Fitting an antibody to a putative Se/S carrier protein domain

A surface that mixes charged side chains, greasy ones and exposed backbone poses a chemical problem: a binder must cover the nonpolar parts while replacing the water it strips from the polar ones. Here that surface is a helix and neighboring loops and strands of a putative Se/S carrier protein-like domain-containing protein from Oscillospiraceae. All structures and outcomes below are computed, and none comes from an assay.

Target sequence: MDCCVIVFSSTHSAMRAEKHLTGRFPVTVMPTPRAVSASCGISLRFPPGDAAGVRAAMEELPGERGCWEIYRLAPDGKADPIVPA

Starting antibody Fv: VH: EVQLVESGAEVKKPGASVKVSCKASGYTFTGYDMHWVRQAPGQRLEWMGWIRPETGYTKYSQKFQDRVTITRDTSASTAYMELSSLRSEDTAIYYCARDFHPLGITEEVLNQPPIEYWGQGTLVTVSS VL: QSALTQPASVSGSPGQSITISCTGTSSDGINMEMVSWFQQHPGKAPKLMLYDVSKRASGVSSRFSGSKSGNTASLTISGLQAEDEADYYCSSYVLGGTYVFGGGTKLTVL

This is the structural model for those sequences.
């Protein structure tokens, strides 16, 4: 219900991200939410409390800048990009 | 120089277990994931699982998940694969192989070649 | 683990080009975006030739190239040489954190 998702510009980027985050954060593969406009139909869901850590881990992947975005999914179905603090 | 040295050949009876070791050198052991892959005589390569040595996290092939346990000893830079309830069809060469580490740093992240360095293989023979 | 299909064998003469195919299915979580190719000579461990479909591993001849179209990845060896005679395996990362190998292709150089 209340969660964060990472959306991707390509399936390759989604697969790299899953490999990178697995075992460090409780990420789960899911279909990209309809509320989010993205090129890739594959997304990763994770708890909102992990957002800062997940973003930091994603920023460690060189060559992936601009290929992913993190959104928070509200209980009402709205999706908002997460803005760094 | 990256090296992966596996333990010596084993002969086992059906129903026993085997534990193969893979000692790593020439790199930071906790910085790279380790795979186990087997190959029966004249047969294809089969992926068994991987371990992230930093955390001990493992992922297993569905085929082997009920019988395989992959572990490591970070102080010895060594990964282990244990296969239980052995059958004759488990006769194979068992390889360890190093993968790209997701938190790899600097220039090595730019090359990111998966499953590049392999051990020499350990023959496990299961016979009555 | 047989979700990647390769031909059992291919053959060619010295100097020719040959192509080995590797076909997956999206229903098995195999999207052919992270495909690697391995060469294996008898009695030896596999050697990584290509990764991420088309990137050559360090020290691999430019005679080895890779591509994909749809759910089929291809390894092409140009200027075929006797030492290219070996078994060739494709592999892929599978969403959910697992890996799979193809059944292997025996290349014979005649």
């Amino acid at each position: 219900m209340d969660c964060c998702v990472i959306v991707f510009s390509s399936t390759h980027s989604a697969m790299r991200a899953e490999k990178h985050l697995t075992g460090r954060f409780p990420v789960t593969v899911m279909p990209t939410p309809r509320a989010v406009s993205a090129s890739c139909g594959i997304s990763l869901r994770f708890p909102p409390g992990d957002a800062a850590g997940v973003r930091a881990a994603m920023e460690e992947l060189p060559g992936e800048r601009g290929c992913w975005e993190i959104y928070r999914l509200a209980p009402d179905g709205k999706a908002d990009p997460i803005v760094p603090a | 120089e990256v090296q992966l040295v596996e333990s010596g050949a084993e002969v086992k009876k059906p129903g026993a277990s085997v534990k193969v070791s893979c000692k790593a050198s020439g790199y930071t052991f906790t910085g790279y994931d380790m795979h186990w892959v087997r190959q029966a005589p004249g047969q294809r390569l089969e992926w068994m699982g991987w371990i992230r040595p930093e955390t001990g996290y493992t992922k297993y092939s569905q085929k082997f998940q009920d019988r395989v346990t992959i572990t490591r000893d970070t102080s010895a830079s060594t990964a282990y694969m244990e296969l239980s309830s052995l059958r004759s069809e488990d006769t194979a060469i068992y390889y360890c192989a190093r993968d790209f580490h997701p938190l790899g740093i600097t220039e090595e992240v730019l090359n990111q070649p998966p499953i590049e360095y392999w051990g020499q293989g350990t023959l496990v023979t299961v016979s009555s | 683990q047989s979700a990647l299909t390769q031909p059992a064998s291919v053959s060619g003469s010295p100097g020719q080009s040959i192509t080995i195919s590797c076909t997956g299915t999206s229903s098995d979580g195999i999207n052919m975006e992270m495909v690697s190719w391995f060469q294996q000579h008898p009695g030896k461990a596999p050697k990584l030739m290509l990764y991420d479909v088309s990137k050559r591993a360090s020290g691999v001849s430019s005679r080895f190239s890779g591509s994909k179209s749809g759910n089929t990845a291809s390894l092409t060896i140009s200027g075929l040489q006797a030492e290219d005679e070996a078994d060739y395996y494709c592999s892929s990362y599978v969403l959910g954190g697992t890996y799979v190998f193809g059944g292997g292709t025996k290349l014979t150089v005649l």

Binder residues are marked HC (heavy chain) or LC (light chain), and unmarked residues are the target's. Numbering is sequential along each chain. Each trial alters the best design so far, called the template, and is compared with it.

The verdict on HC Pro102Arg with LC Leu95Val and Tyr99Leu is greatly reduced predicted binding. In the template, HC Pro102 in CDR-H3 rests on His20, while in CDR-L3, LC Leu95 covers Met15 and Ile42 and LC Tyr99 hydrogen-bonds to Lys19. Valine has less reach and leucine lacks a hydroxyl, but the variant has no reliable pose to reveal the cause.

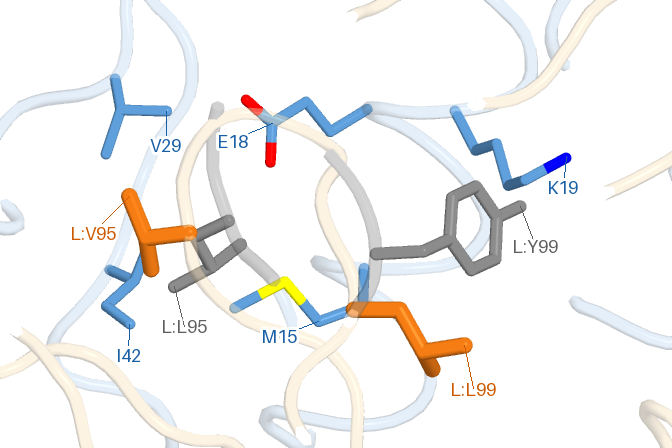
LC Leu95Val and Tyr99Leu near Met15, Lys19 and Ile42, with old side chains gray, new ones orange and target residues blue. Here and below, any dashes link polar atoms that lie close in one sampled model; the description keeps to bonds found in a majority of the models.

Carrying HC Leu103Gly and Leu110Glu, the binder is predicted to bind better than the template. These CDR-H3 leucines give up their packing on Arg24 and Pro62, respectively. HC Glu110 finds no steady partner, but the backbone of HC Gly103 hydrogen-bonds to His20, perhaps helped by glycine's flexibility. Both changes enter the template.

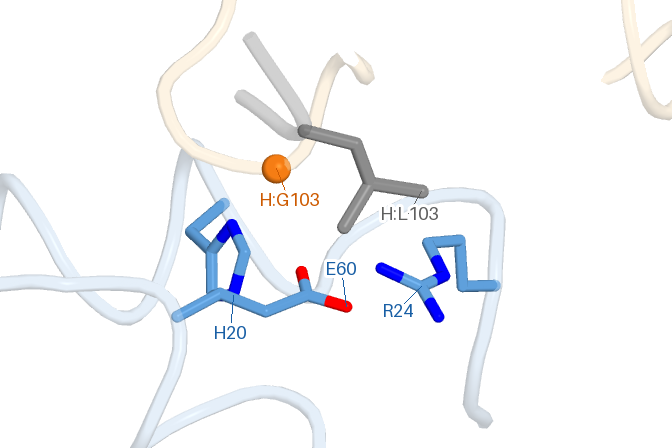
HC Leu103Gly with His20, Arg24 and Glu60.

Against the target, the HC Tyr57Arg and Pro102Leu form performs better than the template in the prediction. In CDR-H2, HC Tyr57 merely lies on Thr22 and Gly23, whereas arginine hydrogen-bonds to the backbone of Thr22 and Phe25 and packs on Gly23 and Arg24. A long hydrogen-bond donor plausibly suits this loop's exposed carbonyls. HC Leu102 keeps proline's contact with His20 and trades Arg16 and Lys19 for Leu61, while the bond from HC Gly103 lapses. Both changes are kept.

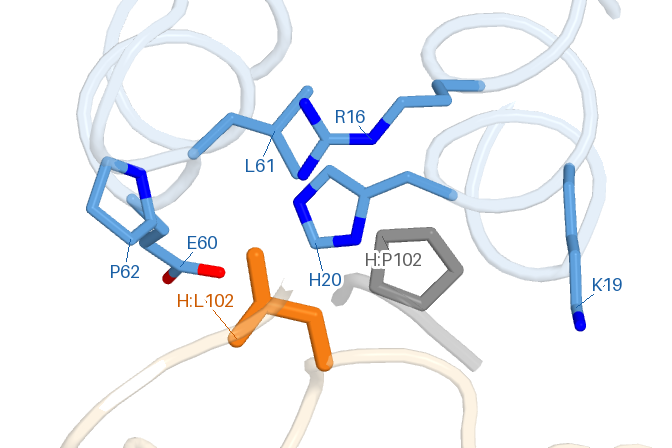
HC Pro102Leu with Arg16, Lys19, His20 and Leu61.

With HC Arg52Met, HC Leu102Glu and LC Tyr93Arg, predicted binding comes out far weaker than for the template. No dependable pose emerges. Methionine cannot make the hydrogen bonds from HC Arg52 to the Lys19 and His20 backbone, glutamate puts charge where leucine meets Leu61, and arginine removes a phenol that packs on Met15 and bonds to Glu18 and the Lys19 backbone. Any of these could be responsible.

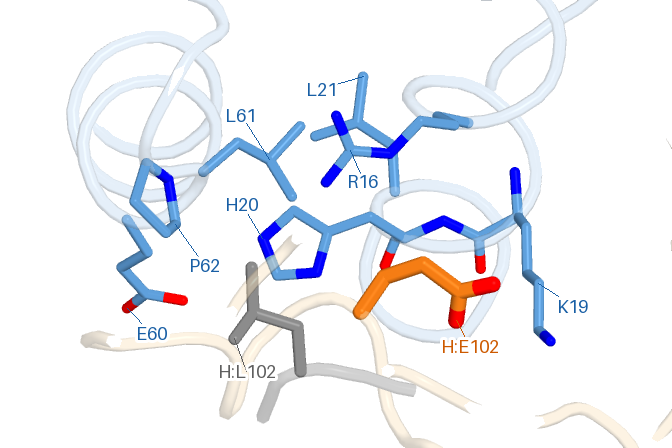
HC Leu102Glu laid onto the template's pose, near Lys19, His20 and Leu61.

Taken as a whole, the HC Ile105Phe and LC Leu95Ser variant is expected to bind far less tightly than the template. The phenylalanine reaches Leu61, where isoleucine has no steady contact, but the serine keeps only Met15 and loses Ile42. LC Tyr99 also releases Lys19. A small polar residue probably covers the greasy Met15 and Ile42 patch poorly.

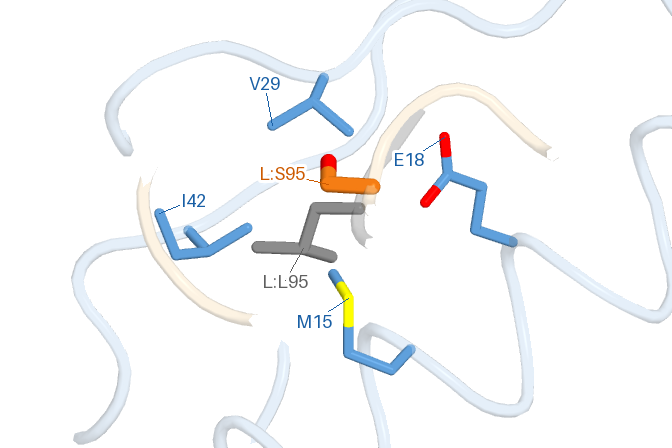
LC Leu95Ser with Met15, Val29 and Ile42.

Predicted affinity after HC Arg57Tyr, HC Val109Ile and LC Met32Phe is sharply reduced. Tyrosine returns to Thr22 and Gly23 without arginine's backbone bonds, and neighboring HC Trp50 and Thr55 lose packing on the same loop. HC Ile109 drops valine's contact with Pro62, and LC position 32 has no steady contact either way. The loosened grip on the loop is a likely contributor.

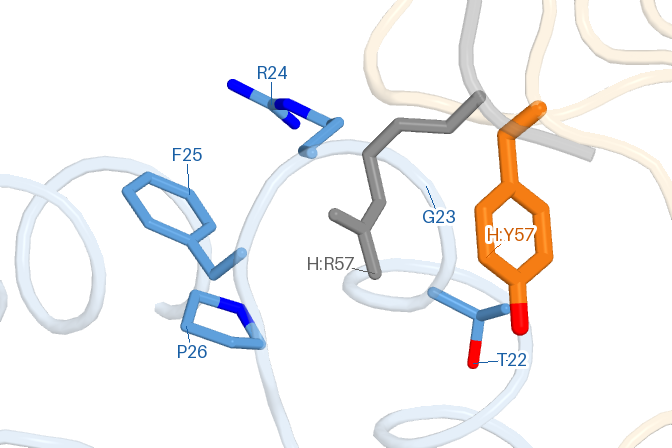
HC Arg57Tyr beside the loop from Thr22 to Pro26.

The computed verdict on HC Leu102Asp with LC Tyr99Arg is reduced binding. Aspartate stays on His20 but loses Leu61, and arginine replaces a hydrogen bond to Lys19 with a nearby positive charge. The likely repulsion and lost packing seem to outweigh a new salt bridge from LC Asp52 to Arg16.

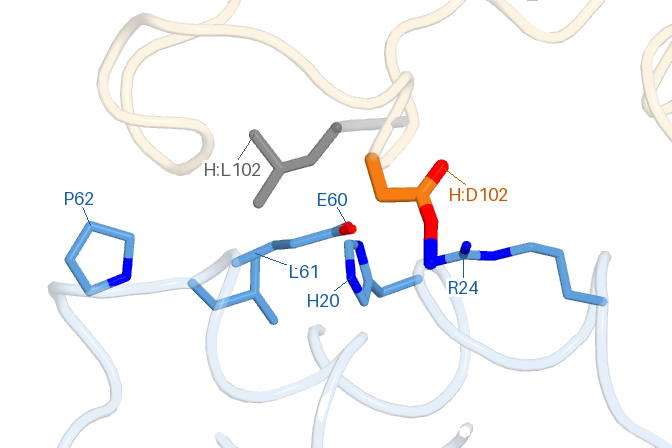
HC Leu102Asp with His20, Leu61 and Pro62.

Carrying HC Asp99Ser and Gly103Trp, the binder is expected to bind far worse than the template, and no convincing pose is found. Serine cannot sustain the salt bridge from HC Asp99 to Lys19, which may leave that charge poorly compensated. Tryptophan could also distort CDR-H3 where glycine only grazes His20.

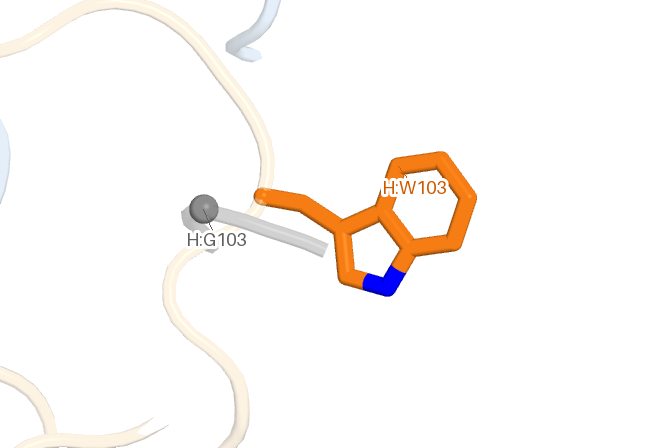
HC Gly103Trp laid onto the template's pose, with no target residue near enough to draw.

In the model, the LC Gly97Lys and Tyr99Trp form performs far worse than the template. Glycine brushes Glu18, but lysine forms no steady contact there despite its opposite charge. Tryptophan only skims Lys19, losing tyrosine's hydrogen bond, and LC Tyr93 loses its bond to the Lys19 backbone. Added bulk in CDR-L3 may unsettle this polar network.

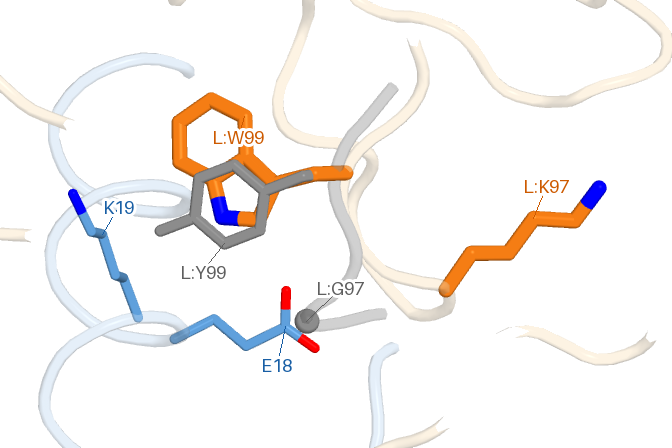
LC Tyr99Trp and Gly97Lys with Glu18 and Lys19.

With HC Arg57His and Phe100Tyr, computed binding comes out weaker than for the template. Histidine keeps only the packing on Gly23, apparently too short to reproduce arginine's backbone bonds. In CDR-H3, the backbone hydrogen bond from HC position 100 to Lys19 fades to a glancing contact.

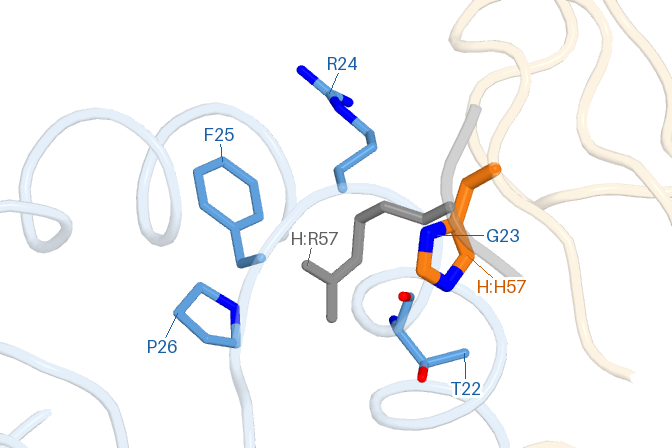
HC Arg57His with Thr22, Gly23, Arg24 and Phe25.

Taken together, HC Phe100Leu, HC Pro114Gly and LC Met34Leu are predicted to give tighter binding than the template. In CDR-L1, leucine adds His12 to methionine's packing on Met15 and Arg16. The two CDR-H3 positions lose their contacts with Lys19, but HC Asp33 gains a salt bridge to it. HC Asn111 now packs on His20 as HC Leu102 leaves His20 and Leu61. The benefit may lie partly in this rearrangement, and all three changes are carried forward.

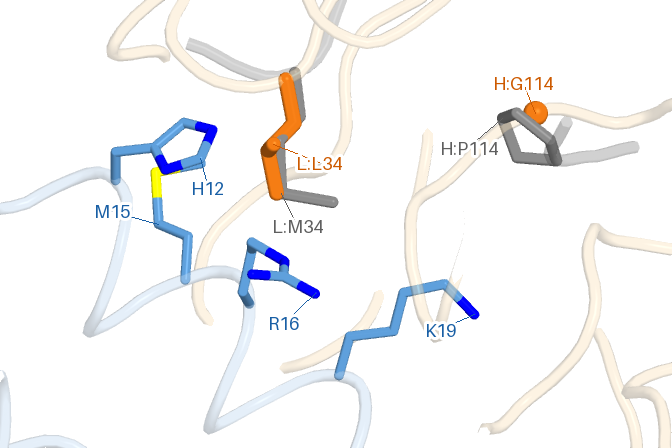
LC Met34Leu and HC Pro114Gly with His12, Met15, Arg16 and Lys19.

Expected affinity after HC Arg57Tyr, Leu102Pro and Pro113Asp is reduced. Tyrosine again forfeits the backbone bonds, and HC Pro102 loses leucine's faint touch on Lys19. HC Asp113 gives up proline's packing on Lys19 without pairing with its charge. The pose shifts and the salt bridge from HC Asp33 breaks, so an extra acid near a lysine is no guarantee of a gain.

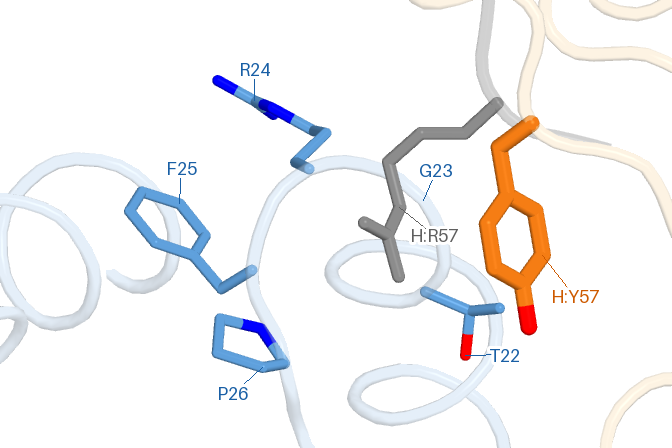
HC Arg57Tyr with Thr22, Gly23 and Phe25.

The verdict on LC Asn31Asp with Gly96Arg is reduced predicted binding. In CDR-L1, aspartate keeps Thr11 but loses Met15, possibly because a charge prefers water to methionine. LC Arg96 retains glycine's backbone bond to Glu18 and adds packing on Val29. These contacts do not clearly explain the decline.

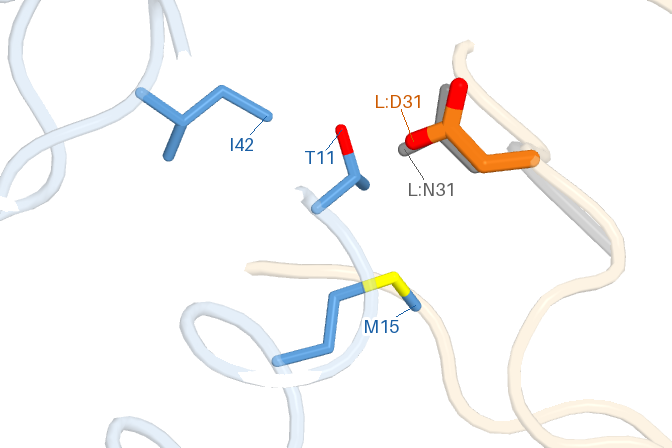
LC Asn31Asp with Thr11, Met15 and Ile42.

Carrying HC Asn111Phe and LC Tyr93His, the binder is modelled as binding far worse than the template, with no trustworthy pose. HC Asn111 hydrogen-bonds to His20 and the Arg16 backbone, which a phenyl ring cannot do. Histidine may be too short to bridge Glu18 and the Lys19 backbone as tyrosine does. The two effects cannot be separated.

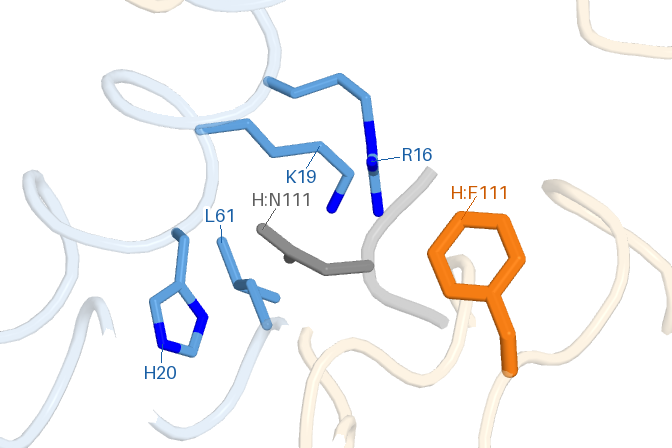
HC Asn111Phe laid onto the template's pose, among Arg16, Lys19, His20 and Leu61.

Against the target, the form with HC Arg57Tyr, HC Glu110Leu and LC Leu34Met is predicted to perform worse than the template. Methionine touches the same residues as LC Leu34, and HC Leu110 loses only a faint contact with Arg16. The clearest loss is again arginine's bonding to the Thr22 and Phe25 backbone, making it the likeliest cause.

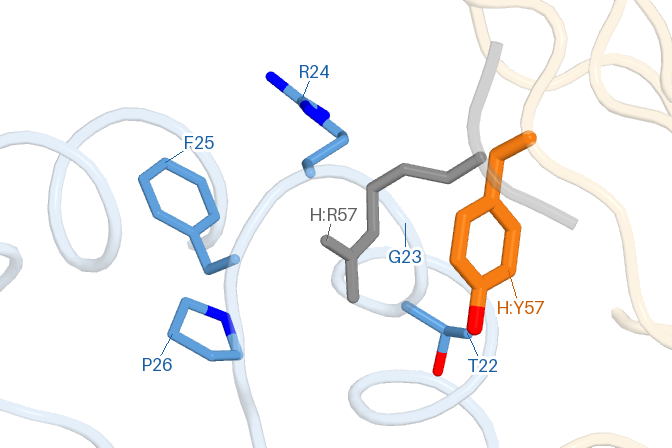
HC Arg57Tyr against Thr22, Gly23, Arg24 and Phe25.

The best design overall carries HC Tyr57Arg, Phe100Leu, Pro102Leu, Leu103Gly, Leu110Glu and Pro114Gly, plus LC Met34Leu. It has a confidently modelled interface and is predicted to bind far better than the starting antibody.

Final sequence: VH: EVQLVESGAEVKKPGASVKVSCKASGYTFTGYDMHWVRQAPGQRLEWMGWIRPETGRTKYSQKFQDRVTITRDTSASTAYMELSSLRSEDTAIYYCARDLHLGGITEEVENQPGIEYWGQGTLVTVSS VL: QSALTQPASVSGSPGQSITISCTGTSSDGINMELVSWFQQHPGKAPKLMLYDVSKRASGVSSRFSGSKSGNTASLTISGLQAEDEADYYCSSYVLGGTYVFGGGTKLTVL

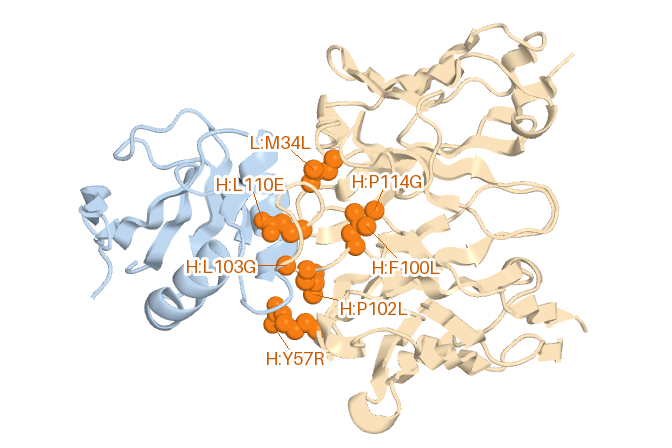
The final complex, with the target pale blue, the binder pale orange and side chains that differ from the start shown as orange spheres.

Since changes always come in groups, individual preferences remain inferences. The predictions favor long donors for the target's exposed backbone: HC Arg57 at Thr22 and Phe25, and HC Arg52 at Lys19 and His20. They favor acids at HC 33 and 99 to pair with Lys19, and a small amide at HC 111 for His20 and the Arg16 backbone. Around Met15 they favor nonpolar cover from LC Leu34 and Leu95, the latter extending to Val29 and Ile42, with LC Tyr93 combining packing with a hydrogen bond to Glu18.

The predictions argue against rings at HC 57, charge at HC 102, smaller residues at LC 95 and replacement of LC Tyr93 or Tyr99, although the latter's bond to Lys19 is absent from the final model. Bulky replacements for HC Gly103, LC Gly96 and LC Gly97 likewise appear only in designs predicted to bind less well.